Client: Which surface of the target does this nanobody cover? The target is the growth inhibitor PemK from Sphingomonas, possibly just one domain of it.

Target sequence: MKRGDVVIAAARGQFTGKPRPYVVVQGDWTLELAATVTLCPITTDLFGIGRVRVPVAAAPGTGLQADSEVEIDRITTLRRSNVAQVVGALPDTVMRRINRSLKNWLDL

Starting nanobody: QVQLVESGGGSVQAGGSLRLSCAASGYTLSRYVVGWFRQAPGKEREGVAALISLVDLIYYADSVKGRFTVSLDNAKNTVYLQMNSLKPEDTALYYCAADRPSRSSDDPSNPYAYWGQGTQVTVSA

Backbone model:
Amino acid sequence: MKRGDVVIAAARGQFTGKPRPYVVVQGDWTLELAATVTLCPITTDLFGIGRVRVPVAAAPGTGLQADSEVEIDRITTLRRSNVAQVVGALPDTVMRRINRSLKNWLDL
Amino acid sequence: QVQLVESGGGSVQAGGSLRLSCAASGYTLSRYVVGWFRQAPGKEREGVAALISLVDLIYYADSVKGRFTVSLDNAKNTVYLQMNSLKPEDTALYYCAADRPSRSSDDPSNPYAYWGQGTQVTVSA
């Protein structure tokens, strides 16, 4: 598991919580050491007021079957044990846009 | 208004097969997470399977893995649960449930907003 991977995870386990795709946004240097992992959800949900989204095209290697959006404003941290599997990875071009959006969202 | 209607339940002898259907109106099943759940009398409701359409993955509970198969018919907006090699312990009221399409879909205490009424499956020894 590395930064930019698309993973399936659920906050409280797969049938207690809803499993859904996320992108890993945590730095690689901490991923093997930390009990938790920091992620952004990926969705095709309706756009809401005040939402910060980065579009992602469905492409080979992403694991995504439809054009989607990364929800930057919904960055979250889950237990690493709640990550079920890696299904793909986002391209560097998308990850660069995510990096910029995260910096802006977090005022860094 | 969203409705989920299960059908296809019934009585069958052990080793038999049934196919459950969950037809949706006012809701596009292919966009979201759809789950199958079951509840036997006096027991807590348990997850059976979850279809995650965005990544084309299906998770199964260990108790049904290899025997149950989920599929989606986009044209009919219907999800199916094919149940093979049925056992008496599979006897339960089976429900389909669907994800909430808004930001509230991230509520970990209530991840599914829409539930069907359930269809009874009875497996005799």

Consultant: It covers a patch of loops and strands. Its CDR2 lies across target I8, P19, P21 and the L64 to A66 loop, while CDR1 and CDR3 meet around target K18. Numbering is sequential along each chain, without an antibody scheme. All structures and binding effects here are computed, not measured.

Client: The starting design is our reference, then. What does I52N do?

Consultant: Binder I52, in CDR2, rests against target P19. Asparagine here is predicted to destabilize the complex severely. No reliable pose emerges, so I can only infer that a polar amide is a poor partner for the nonpolar proline ring.

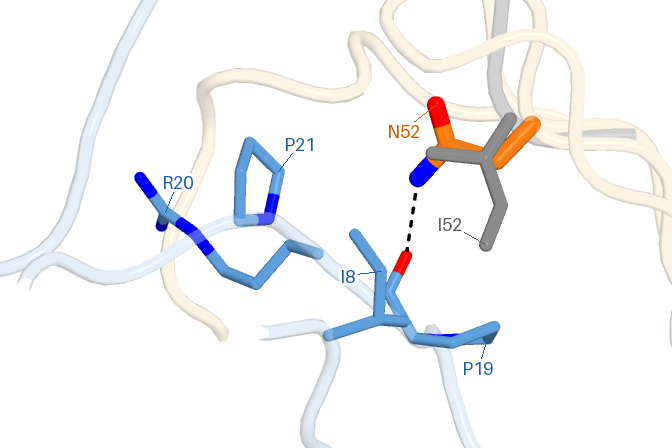
I52N is shown near target I8, P19, R20 and P21, with the old side chain gray, the new one orange and target residues blue. Here and below, any dashes link polar atoms that lie close in one sampled model; the text counts only contacts that most of the models share.

Client: And D99G, in CDR3?

Consultant: Binder D99 lies against target K18 and forms a salt bridge with it. Predicted affinity decreases with glycine. The candidate cannot be placed with confidence, but losing the charge that pairs with the lysine is a plausible cause.

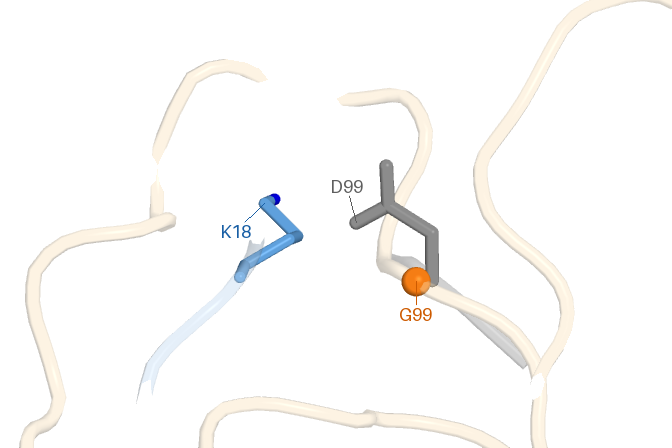
The D99G site is shown with target K18.

Client: What about S105N, in the same loop?

Consultant: Binder S105 only grazes target K18 and R20. The mutation is predicted to be harmless, without real benefit, and is not kept. Asparagine finds no lasting contact, which suggests this side chain contributes little.

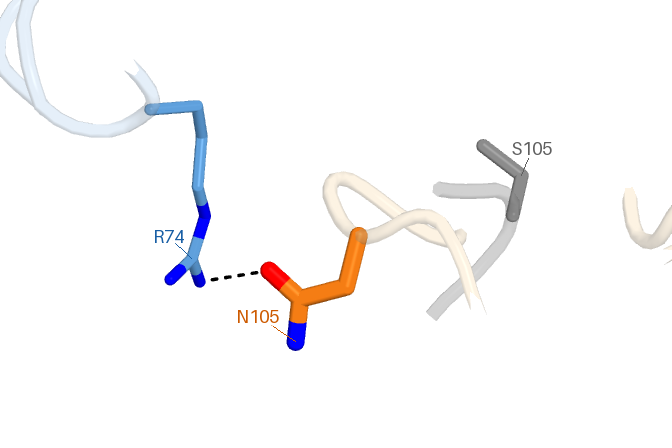
S105N appears with target R74, the old binder superimposed on the new pose.

Client: How does P101I fare?

Consultant: Binder P101, also in CDR3, just brushes target D45. This candidate comes out ahead in the prediction and becomes the reference. Isoleucine lies against target R20 and P21, and the pose shifts. Binder G47 gains a backbone hydrogen bond to target T16, and binder A50 meets target T16 and P19. Meanwhile binder V33 leaves target K18, and binder L54 and V55 leave target P21. Isoleucine probably supplies nonpolar packing that proline could not.

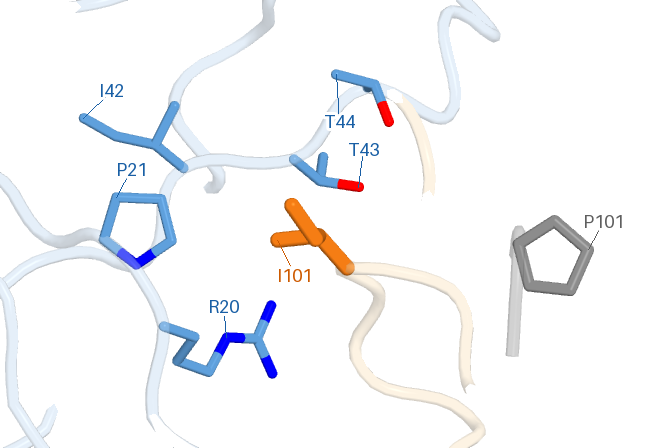
P101I is shown with target R20, P21 and I42 to T44, the old binder overlaid on the new pose.

Client: With P101I carried forward, what does Y112D do?

Consultant: In the reference, binder Y112 in CDR3 covers target G17 and K18 and hydrogen-bonds to the G17 backbone. Predicted affinity decreases sharply. There is no trustworthy pose, but a negative charge near the lysine apparently cannot replace the ring and its hydroxyl.

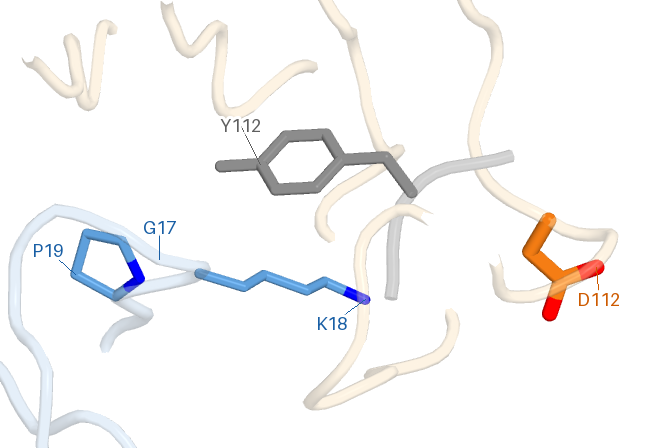
Y112D is overlaid on the earlier design's pose, beside target G17, K18 and P19.

Client: What if position 101 changes again, with I101H?

Consultant: That replaces the isoleucine resting on target R20 and P21, and it is predicted to be harmful. Histidine makes a backbone hydrogen bond to R20 but loses the packing, and several contacts elsewhere rearrange. A flat, polar ring likely fits this spot less well than an aliphatic chain.

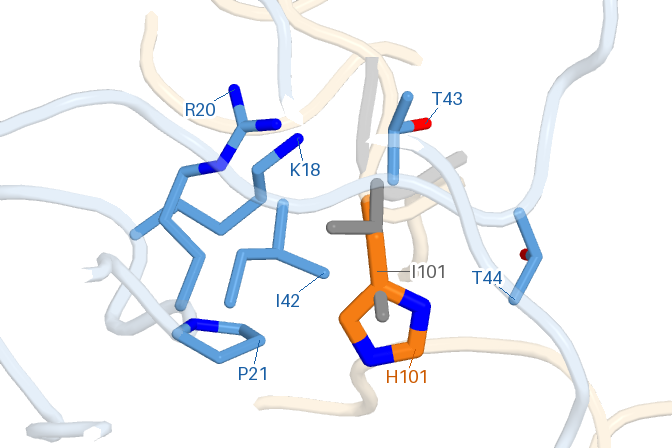
I101H is drawn among target K18, R20, P21 and I42 to T44.

Client: How about I52M, back in CDR2?

Consultant: Binder I52 still sits on target P19. Methionine comes out behind in the prediction. It reaches target I8, P19 and R20, yet binder G47 and A50 lose their hold on the target loop carrying T16. The longer chain may nudge its neighbors away, so touching more residues need not help.

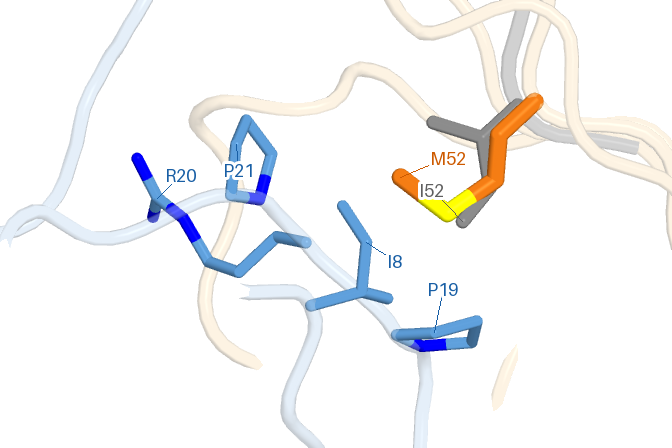
I52M is shown beside target I8, P19, R20 and P21.

Client: What happens with D106E?

Consultant: Binder D106, in CDR3, forms a salt bridge with target R20 in this reference. Predicted affinity is essentially unchanged, and aspartate stays. Glutamate has no persistent target contact, so that bridge seems dispensable.

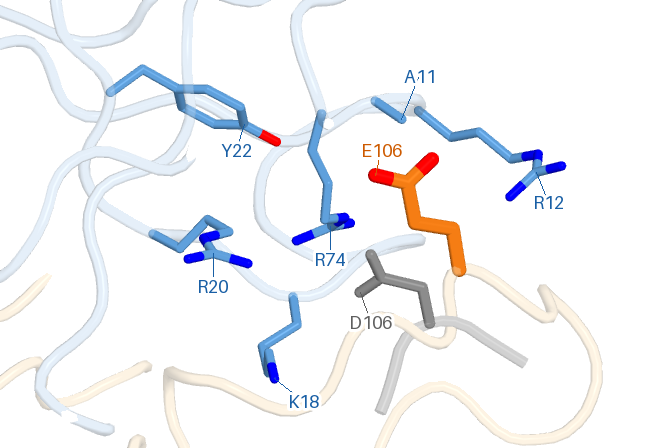
D106E is shown with target residues including R12, K18, R20 and R74.

Client: And R103K, which also keeps its charge?

Consultant: Binder R103, in CDR3, leans on target R74, although both are positive. The swap is predicted to destabilize the complex. Lysine gives up that contact and makes backbone hydrogen bonds to target K18 and R20. Arginines can stack despite their like charges, and losing such packing may be the cost.

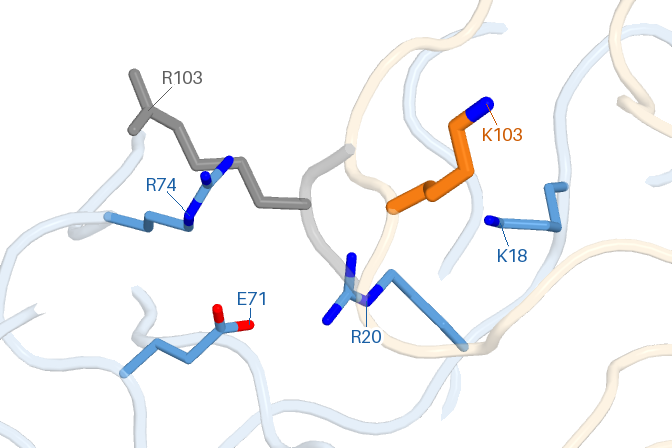
R103K appears with target K18, R20, E71 and R74.

Client: What is the prediction for P108L?

Consultant: Binder P108, further along CDR3, sits against target R12. Leucine is predicted to be harmful. It only skims target A11 and R12, suggesting that the compact proline fits better or holds the loop in a useful shape.

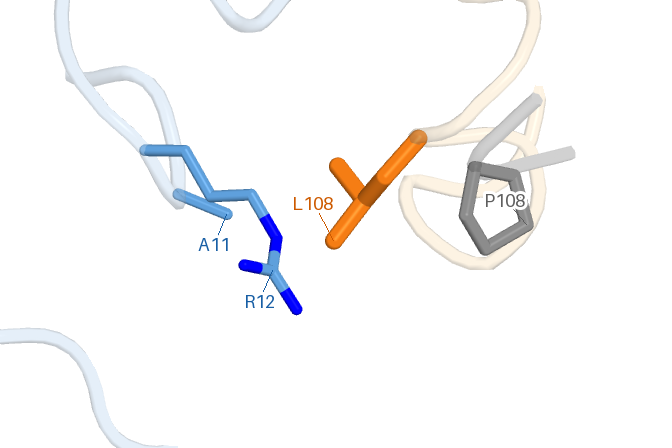
P108L is shown next to target A11 and R12.

Client: What does Y59I do?

Consultant: Binder Y59, in CDR2, touches target I8, F15, P19 and A84 and hydrogen-bonds to target Q85. Predicted affinity increases greatly, making this candidate the reference. Isoleucine nestles against target Q14, F15 and P19. Binder V33, V55 and L57 gain contacts with target K18, V87 and I8, respectively, while binder G47 and A50 lose theirs. The smaller side chain may let CDR2 settle onto the nonpolar surface, outweighing the lost hydrogen bond.

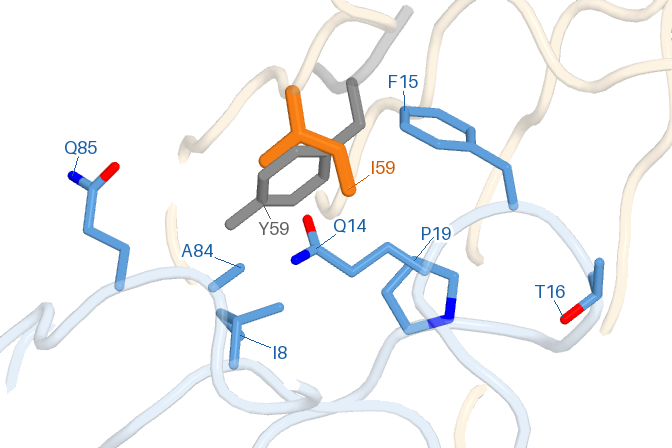
Y59I is drawn with target residues including I8, Q14, F15, P19 and Q85.

Client: Building on Y59I/P101I, how does I52L compare?

Consultant: Binder I52 now contacts target I8 as well as P19. Leucine comes out behind in the prediction. It touches the same residues, so the contacts do not explain the difference. Given the asparagine and methionine results, isoleucine's particular branched shape may matter.

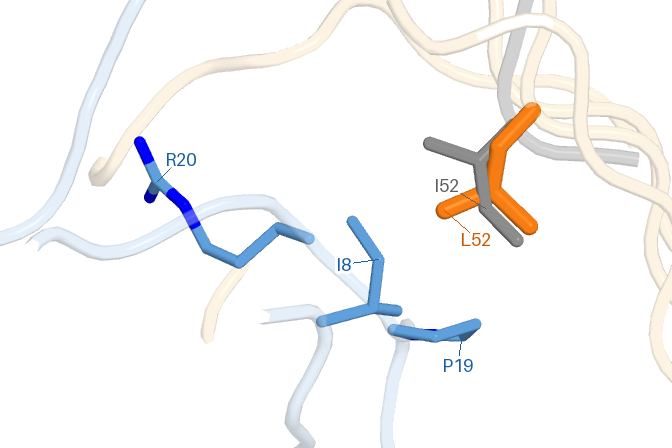
I52L appears alongside target I8, P19 and R20.

Client: And L54S, nearby in CDR2?

Consultant: Binder L54 fits against target T44, L64 and A66, and its backbone hydrogen-bonds to that of target Q65. Serine is predicted to destabilize the complex strongly. The backbone bond survives, but the packing disappears. Binder D56 also leaves target Q65, and binder I101 loses a backbone hydrogen bond to target K18. Leucine's nonpolar bulk probably anchors this part of the interface.

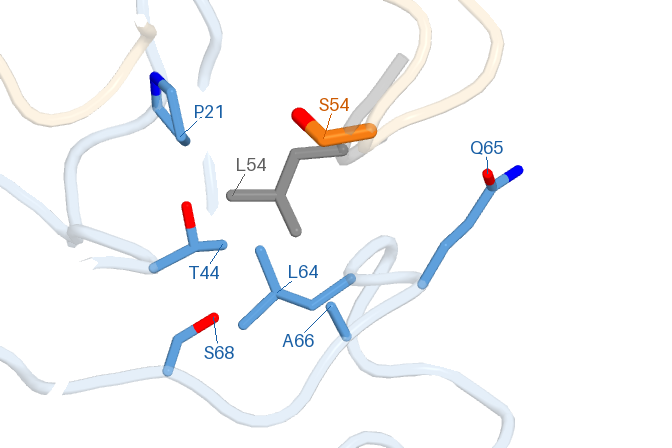
L54S is shown with target residues including T44, L64, Q65 and A66.

Client: What about an aromatic ring at position 59, with I59F?

Consultant: Binder I59 lies on target Q14, F15 and P19. With phenylalanine, predicted affinity decreases. The ring meets target I8, Q14 and A84, while binder I52 loses target I8 and binder framework residue A61 loses target F15. Like tyrosine, it may be too bulky for close seating.

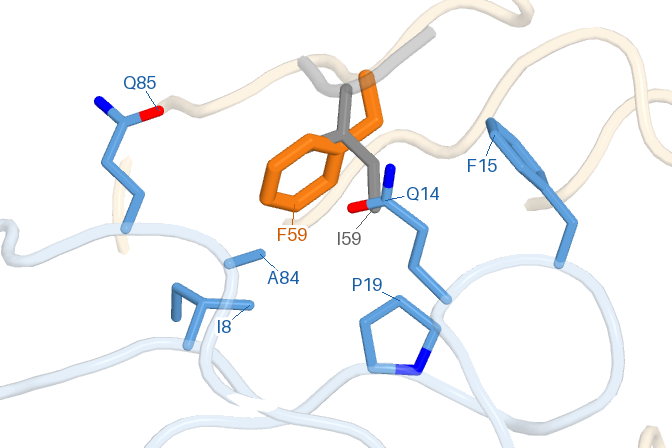
I59F is drawn among target I8, Q14, F15, P19, A84 and Q85.

Client: And a charge there, with I59R?

Consultant: Replacing the same isoleucine on target Q14, F15 and P19 with arginine is predicted to be harmful. Arginine hydrogen-bonds to target Q14 and Q85 and touches F15 and A84, but misses P19. Binder I52 and A61 lose the same contacts as with phenylalanine. The new hydrogen bonds apparently do not repay the lost compact fit.

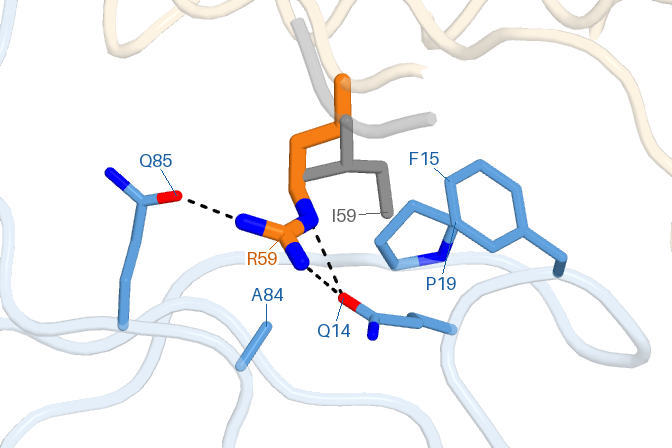
I59R is shown with target Q14, F15, P19, A84 and Q85.

Client: How does V33Y, in CDR1, fare?

Consultant: Binder V33 rests on target K18 and P19. This candidate comes out far behind in the prediction. Tyrosine keeps only K18. Binder R100 and I101 lose their backbone hydrogen bonds to that lysine, and I101 also loses its bond to target R20. The large ring probably wedges CDR3 away from the target.

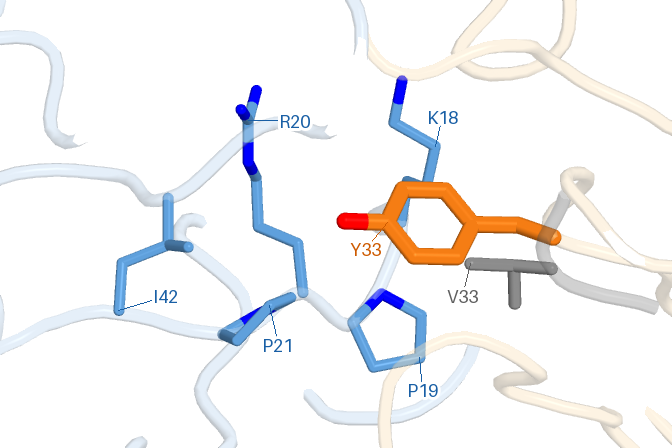
V33Y appears beside target K18 to P21 and I42.

Client: What about R31G, in the same loop?

Consultant: Binder R31 makes only glancing contact with target T44. The candidate comes out about level in the prediction, so the reference stands. Glycine likewise scarcely reaches T44, consistent with a peripheral position.

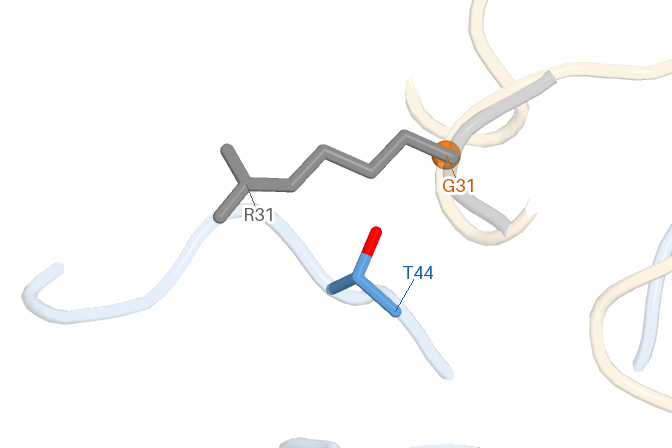
The R31G site is shown with target T44.

Client: What does I101W do?

Consultant: Binder I101 presses on target R20 and P21, with backbone hydrogen bonds to target K18 and R20. Predicted affinity decreases steeply. Tryptophan keeps the packing and the R20 bond and also reaches target T43, but the K18 bond is lost. Its bulk may distort the way CDR3 lines up with the target.

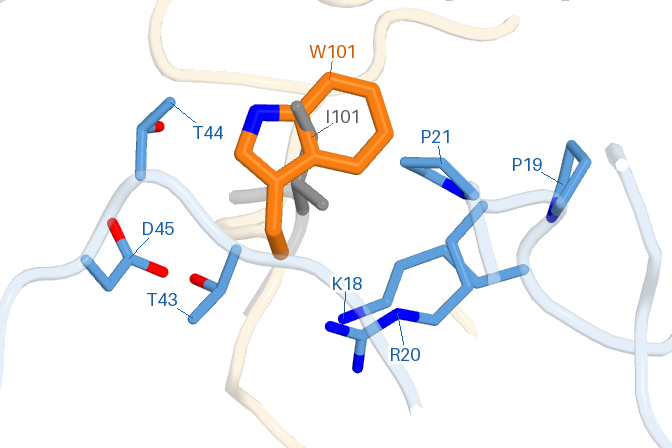
I101W is drawn with target K18 to P21 and T43 to D45.

Client: Which design is best overall?

Consultant: It is Y59I/P101I, which comes out far ahead of the start in the prediction, with moderate confidence in its modelled interface.

Final sequence: QVQLVESGGGSVQAGGSLRLSCAASGYTLSRYVVGWFRQAPGKEREGVAALISLVDLIIYADSVKGRFTVSLDNAKNTVYLQMNSLKPEDTALYYCAADRISRSSDDPSNPYAYWGQGTQVTVSA

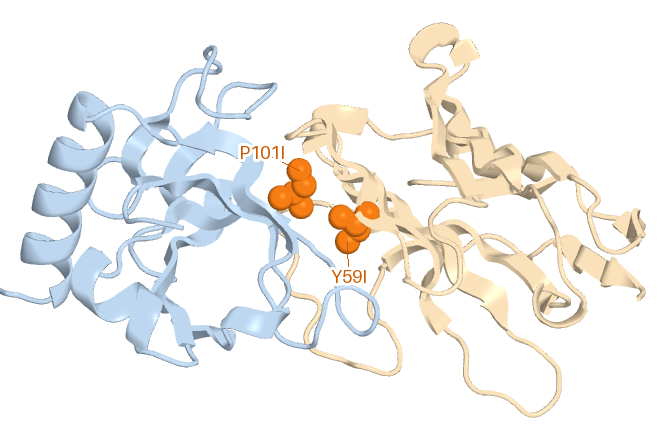
The whole final complex is shown with the target pale blue, the binder pale orange and the Y59I/P101I side chains as orange spheres.

Client: So what does this target want from a binder?

Consultant: The predictions favor medium-sized, branched nonpolar side chains. In the binder, that means isoleucine at 59 against target Q14, F15 and P19, at 101 against target R20 and P21, and at 52 against target I8 and P19, plus leucine at 54 against target T44, L64 and A66.

Around target K18, they favor a small valine at binder position 33, an acidic aspartate at 99 and a tyrosine at 112, with the CDR3 backbone close enough to hydrogen-bond. They also favor keeping binder R103 and P108, whereas positions 31, 105 and 106 tolerate the mutations tried.

They argue against polar replacements at the binder's nonpolar contacts and against large rings at 33, 59 or 101. Even similar nonpolar side chains lower predicted affinity at 52, so shape appears to matter alongside hydrophobicity.